Side-chain changes in a minibinder against GTP cyclohydrolase 1

The target is GTP cyclohydrolase 1 from Coxiella burnetii: MSNTIADHVKAILIALGEDPNREGLRDTPKRYEKALEHLTKGYHEKLPSVVKKAVFQSGMDEMVILKDIELYSLCEHHLLPFIGRCHVAYLPSGKIIGISKLARIVDMFAKRLQVQENLTKQIAEAILTATEAKGVGVIIEAKHLCMMMRGVEKQNSEMTTSVMLGTFRKDDRTRSEFLSLIRK

The starting minibinder is: MTAEEEMIKDYDEFFSDKSEETREAARRLIRKAYKLKMSESFLYMMLLALLLMGTISGPEGERNLNRLIALLEKDAEEIANQ

Predicted structure:
């Protein structure tokens, strides 16, 4: 199979002038393939399949929040990782979603080639669609490995992106409550 | 062999062109990730990043690899303390 990820990694090593059969590189193509497949498996998932039957009728009328969701993604510009955390919240309107499904929605979009700004928006819109909420808030805080690899002296810098939909955009009190709850 | 021991062996072979100091730093990172019971996603992210930076030869490549190792150790500790 000349079209596997491992085969293409081997071709990249050859193009770099390396010997892919030397001991240090012999297994690299397969190791890279396994890691990349795991970190891009979101391409094979769809929102209805991730959510399934985990949307329930509920009289809950206060903010539902899940903070510090681990985030692992790949920047589409350099194919380099960014690592951080995602905070999600919604204000229910008759329906709630299972807690594990919020994290799975984040993973579905994160495990792709991504732009952090687009990722934040995709998660927010997916939560709104799945829950039919009055509003949704999503914040991502992440470190991009490309900054370190380019010798930037600010290795601890985090990129923060925010998307506020519905009541989170329109109502300062709702937005402020969300921001307050994600602080430690 | 445990998964941790297998990974250390694999990366010792991969980093055979690096200094012993760098190989030891990588071993410490891998041991820490397993001690802290980091998620499967963290482990794959760590491995991918190490493979990307470890392919680059020469002193500049090795310096950048060591900086990456230090960053990943710090990230592991921060995530584990959440």
């Amino acid at each position: 199979m000349s079209n596997t990820i491992a085969d293409h990694v081997k071709a990249i090593l050859i193009a770099l002038g390396e010997d892919p059969n030397r001991e240090g590189l012999r297994d690299t193509p397969k190791r890279y393939e396994k890691a990349l497949e795991h970190l891009t498996k979101g391409y094979h998932e769809k929102l209805p399949s991730v959510v399934k039957k985990a949307v329930f009728q509920s009289g809950m009328d206060e903010m539902v929040i899940l903070k510090d969701i681990e985030l692992y993604s790949l920047c589409e510009h350099h194919l380099l990782p960014f690592i951080g955390r995602c905070h999600v919240a919604y204000l229910p309107s008759g329906k709630i979603i299972g807690i594990s499904k919020l994290a799975r929605i984040v993973d579905m979009f994160a495990k792709r080639l991504q732009v952090q700004e687009n990722l934040t928006k995709q998660i927010a819109e997916a939560i709104l669609t799945a829950t039919e909420a009055k509003g949704v808030g999503v914040i991502i805080e992440a470190k991009h490995l490309c900054m370190m690899m380019r010798g930037v002296e600010k290795q601890n810098s985090e990129m923060t992106t925010s998307v506020m939909l519905g009541t989170f955009r329109k109502d300062d009190r709702t937005r402020s409550e969300f921001l307050s709850l994600i602080r430690k | 062999m445990t998964a941790e021991e297998e990974m250390i062996k694999d990366y010792d072979e991969f980093f055979s062109d690096k200094s012993e100091e760098t190989r030891e730093a990588a071993r410490r990172l891998i041991r820490k990730a397993y001690k802290l019971k980091m998620s499967e996603s963290f482990l794959y992210m760590m491995l991918l990043a190490l493979l990307l930076m470890g392919t680059i030869s020469g002193p500049e490549g090795e310096r950048n690899l060591n900086r990456l190792i230090a960053l990943l150790e710090k990230d592991a500790e921060e995530i584990a303390n959440q």

Every structure and effect described here is computed by a predictive model, not measured.

Would F42L with E78R strengthen how the binder grips the target?

Prediction: No, the modelled grip weakens, and the starting sequence remains the working design. Binder F42 in helix 3 rests against target Y72, while E78 in helix 4 forms a salt bridge with target K143. The variant cannot be placed reliably, so the loss of a ring and a new positive charge near that lysine are only possible causes.

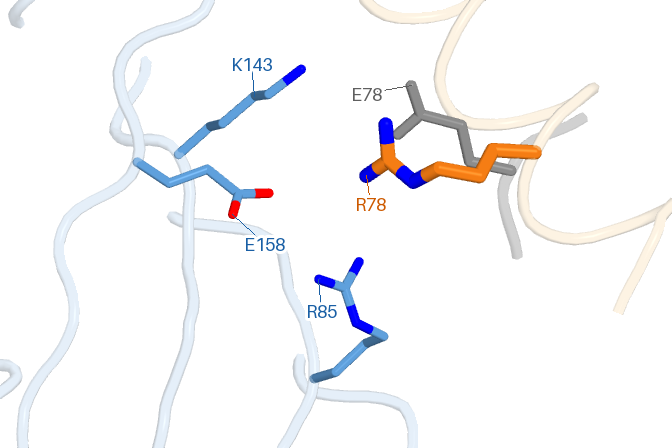
E78R beside target R85, K143 and E158, with the old side chain gray, the new one orange and target residues blue. Dashes in these pictures mark polar contacts in a single prediction; the text follows the consensus of the predictions, so the two can differ.

Would S41W with T55W be a gain or a loss for binding?

Prediction: A computed loss, so neither is kept. In helix 3, binder S41 hydrogen-bonds to target H38 and K111, and T55 grazes target L13 and L16. Tryptophan may be too bulky at either site, though the variant's placement is too uncertain to tell.

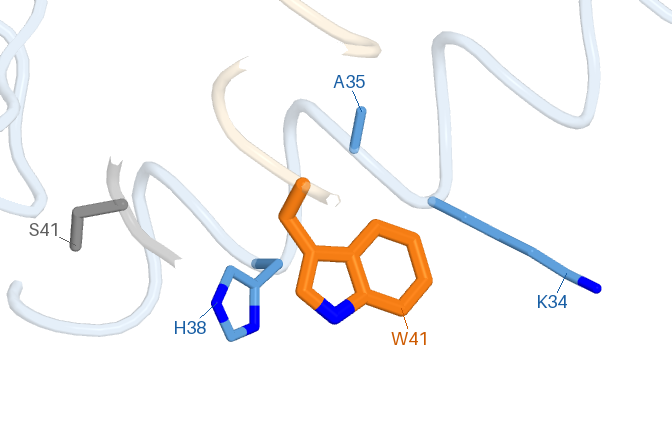
S41W near target K34, A35 and H38, with the old binder laid onto the new pose.

If we introduced F14S, should we expect the binder to improve?

Prediction: No, expect no meaningful difference, and F14 stays. This helix 1 ring lies against target G24 and L25. Serine instead hydrogen-bonds to the target's G24 backbone and to R31, which may make up for the lost packing.

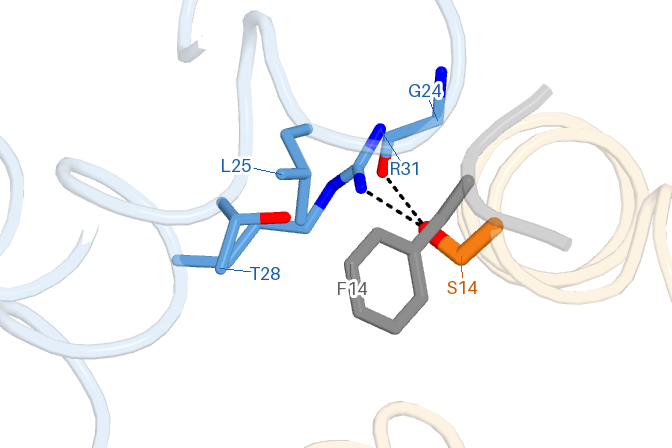
F14S with target G24, L25, T28 and R31.

Would L47D with E78H tighten the binder's hold?

Prediction: Yes, predicted binding strengthens, and both enter the working design. Binder L47 in helix 3 has no consistent partner, whereas aspartate forms a salt bridge with target R31. H78 gives up the bridge to target K143, and binder D75 loses its own as well. The new charge pair plausibly outweighs these losses, although neither change is tested alone.

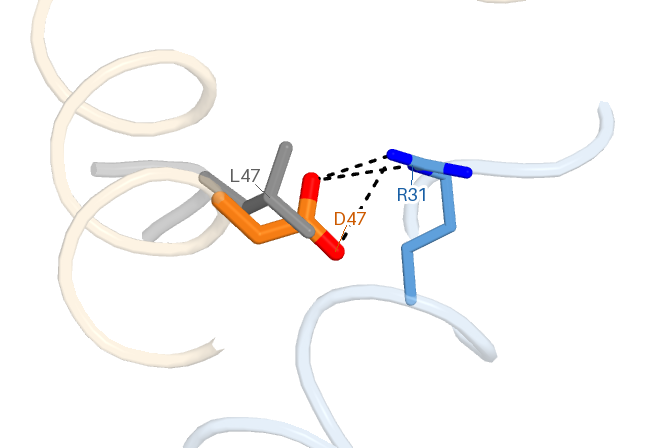
L47D with target R31.

Would binding gain or lose from S41E with L52M?

Prediction: It is expected to lose, and the pair is dropped. Binder E41 forms a salt bridge with target K111, but lacks serine's hydrogen bonds and sits near the like charge of target D107. In helix 3, M52 keeps leucine's contacts with target Y32, L80 and P81, making position 41 the likelier cause.

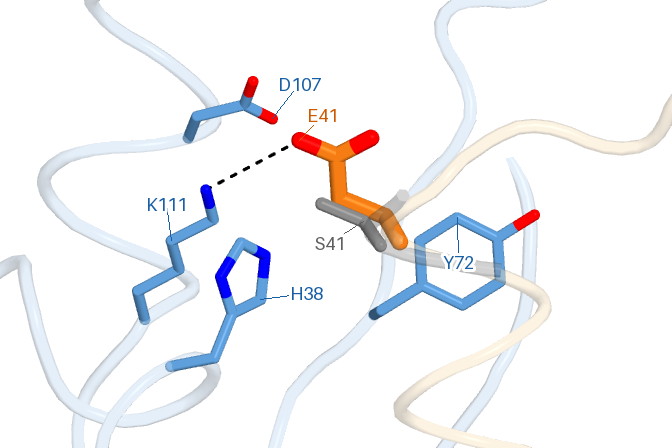
S41E among target H38, Y72, D107 and K111.

Should we expect an improvement from L52N?

Prediction: No, expect much the same result, so L52 stays. Asparagine loses touch with target P81 but still meets Y32 and L80, and adds a hydrogen bond to that tyrosine. Binder E13 also comes near the like charge of target D27. The hydrogen bond may compensate for putting a polar group on a largely nonpolar patch.

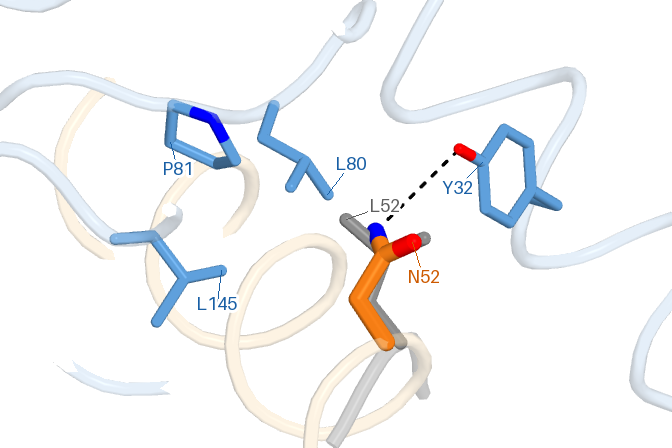
L52N with target Y32, L80, P81 and L145.

Would F14Y give the binder a firmer grip?

Prediction: No, computed binding stays roughly where it is, and F14 is retained. Either ring leans on target L25, and the added hydroxyl finds no evident partner.

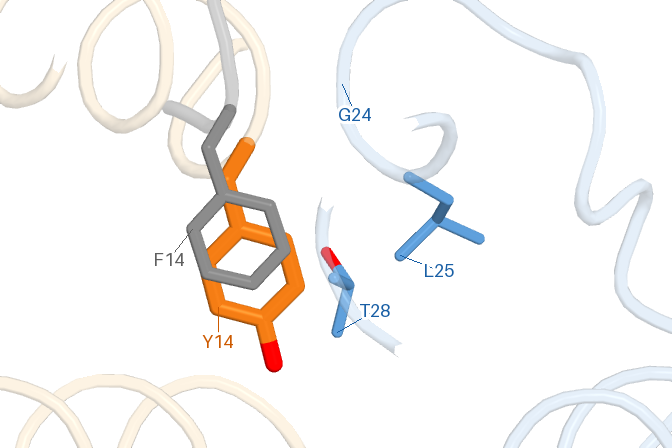
F14Y beside target G24, L25 and T28.

Would E13A with S57K be a gain or a loss?

Prediction: A predicted gain, and both are carried forward. In helix 1, alanine keeps the contact with target E23 while removing a negative charge beside it. Binder S57, in a loop, has no stable contact, but lysine reaches target E18 for a salt bridge. Both suit this acidic stretch of the target, and either could account for the gain.

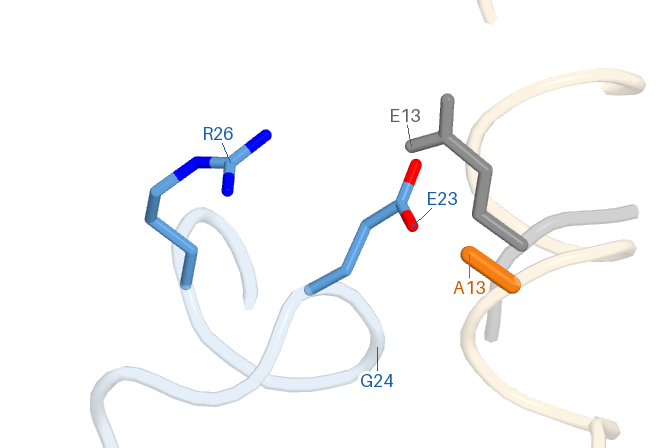
E13A near target E23, G24 and R26.

If we made L48D and L52V together, should the binder improve?

Prediction: No, expect a steep decline, and both are discarded. Binder L48 in helix 3 nestles among target Y32, A35 and L39. Aspartate hydrogen-bonds to the tyrosine but loses target A35, and the shorter V52 loses target P81. The binder shifts, parting its S39 from target E70 and its M45 from target L39. Burying a charge among nonpolar side chains is probably the main cost, though valine may contribute.

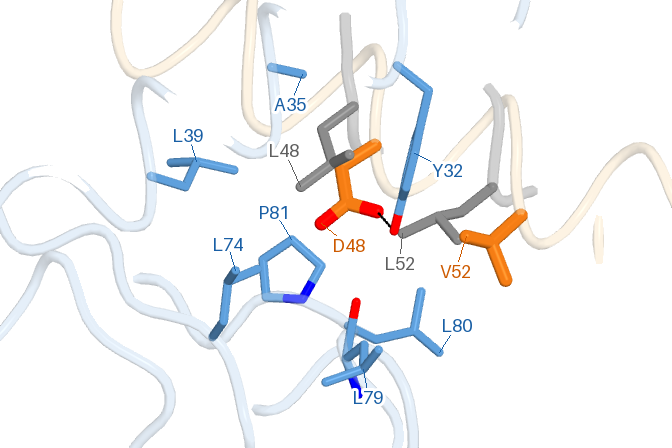
L48D and L52V with target residues including Y32, A35, L39, L80 and P81.

Would L51M strengthen the hold on the target?

Prediction: Yes, modelled binding is stronger, and M51 joins the working design. This helix 3 position keeps its contacts with target R31 and Y32 and adds T28, while binder D10 settles against target R31. The longer, more flexible methionine seems to fit this target helix better.

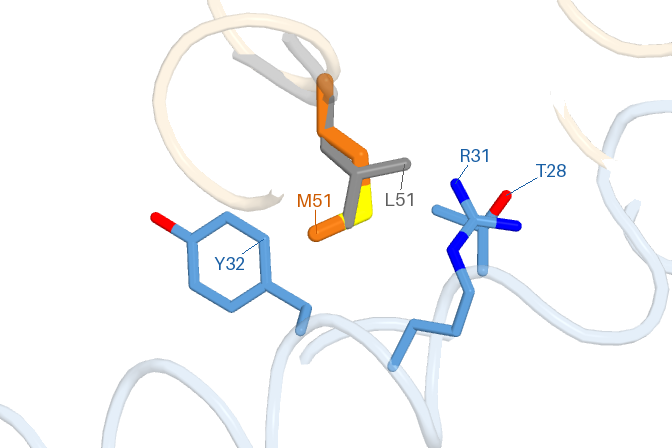
L51M against target T28, R31 and Y32.

Would Y11E with D47N help or hurt binding?

Prediction: It hurts predicted binding, so neither is adopted. Binder Y11 in helix 1 lies against target R31 and hydrogen-bonds to it, whereas glutamate makes a salt bridge there. Meanwhile, N47 reduces the existing bridge with that arginine to a hydrogen bond. The charge may be better placed at 47, or the tyrosine's packing may be missed.

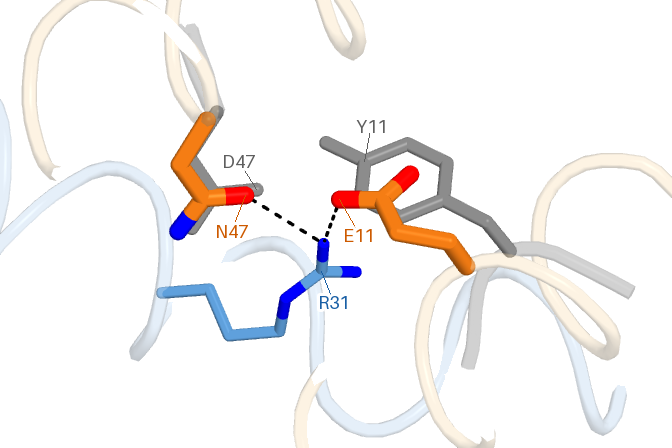
Y11E and D47N around target R31.

With D10F, Y11F and D75E, should we expect a better binder?

Prediction: Yes, improvement is expected, and all three are kept. In helix 1, binder D10 pairs with target R31 but sits near the negative D27. Phenylalanine gives up the salt bridge, removes the like charge and covers target D27, T28 and R31, while F11 only brushes that arginine. In helix 4, the longer E75 lies against target I83 and K143 and restores a salt bridge to the lysine. Other contacts come and go, and the credit cannot be assigned to one change.

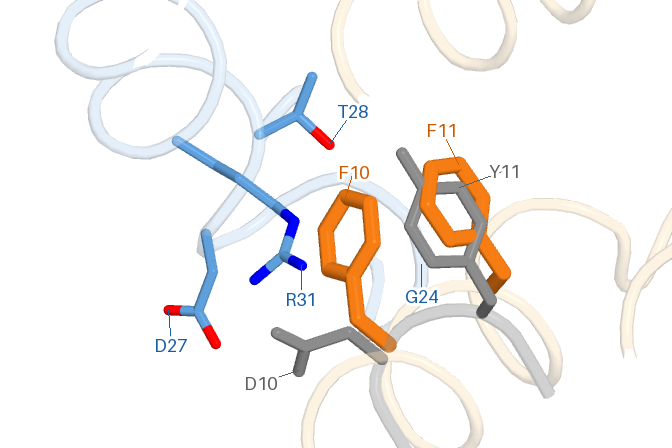
D10F and Y11F with target G24, D27, T28 and R31.

Would E75T make the grip stronger?

Prediction: No, the computed grip weakens, and E75 stays. Threonine loses target K143 and scarcely reaches I83, which also loses contact with binder F42. This lone change suggests that glutamate's reach and charge matter here.

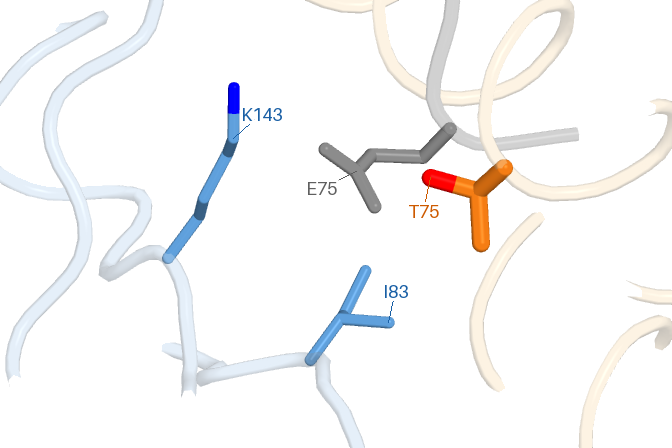
E75T beside target I83 and K143.

Would T55D with N64R count as a gain or a loss?

Prediction: An expected loss, leaving the working design as it is. D55 brings a negative charge near target E18. Binder N64 in helix 4 hydrogen-bonds to the backbone of target M148 and M149, but arginine holds only M149. Binder L48 also loses target L36 and P81. Repulsion, poorer backbone bonding or both may be responsible.

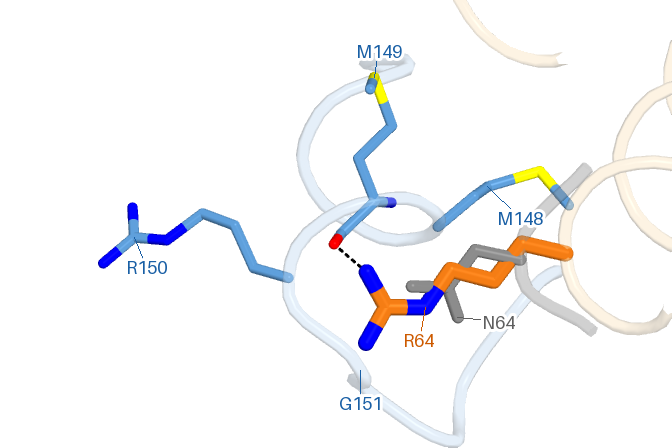
N64R with target M148, M149, R150 and G151.

If we introduced F10H and M45I, should we expect progress?

Prediction: No, expect a decline, and neither is kept. H10 still meets target D27, T28 and R31, and I45 in helix 3 still meets target L39, Y72, P81 and I83. With the same partners and mixed shifts elsewhere, the contacts do not explain the result.

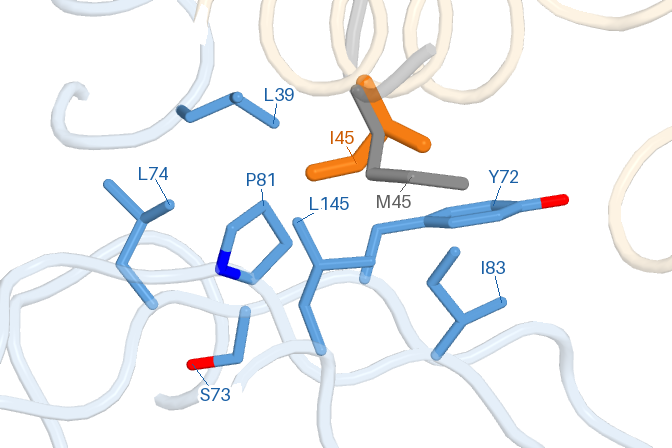
M45I among target residues including L39, Y72, P81 and I83.

The best design of the series carries D10F, Y11F, E13A, L47D, L51M, S57K, D75E and E78H. It ranks far above the start, and its interface is predicted with confidence.

Its sequence is: MTAEEEMIKFFDAFFSDKSEETREAARRLIRKAYKLKMSESFLYMMDLALMLMGTIKGPEGERNLNRLIALLEKEAEHIANQ

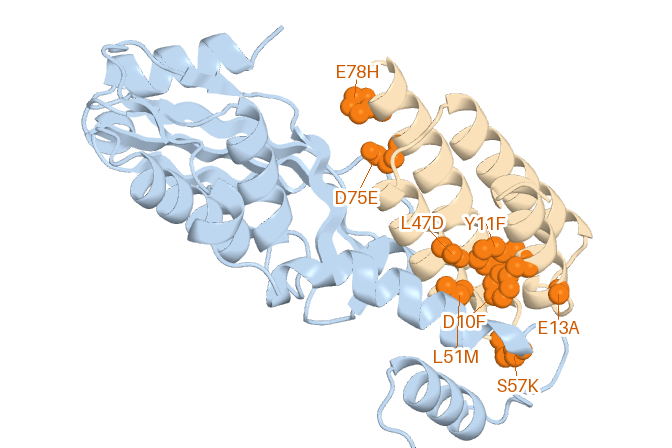
The final complex, with the target pale blue, the binder pale orange and side chains that differ from the start as orange spheres.

What does this target want from a binder?

The predictions favor a nonpolar core on binder helix 3, with F42, M45 and L48 covering the target surface formed by Y32, L39, Y72, P81 and I83, and methionine at binder position 51 beside target R31 and Y32. Small hydrogen-bonding residues appear to suit binder positions 41 and 64. Around the core, they favor matched charges: binder D47 with target R31, binder K57 with target E18, and binder E75 with target K143. The best design also has uncharged F10 and A13 facing the target's acidic D27 and E23. Several of these preferences rest on changes made together.

Binder position 14 tolerates serine or tyrosine, and 52 tolerates asparagine. The predictions disfavor threonine at 75 and, on the evidence of paired changes, a buried charge at 48, a bulky or acidic residue at 41, and an added acid at 55 near target E18.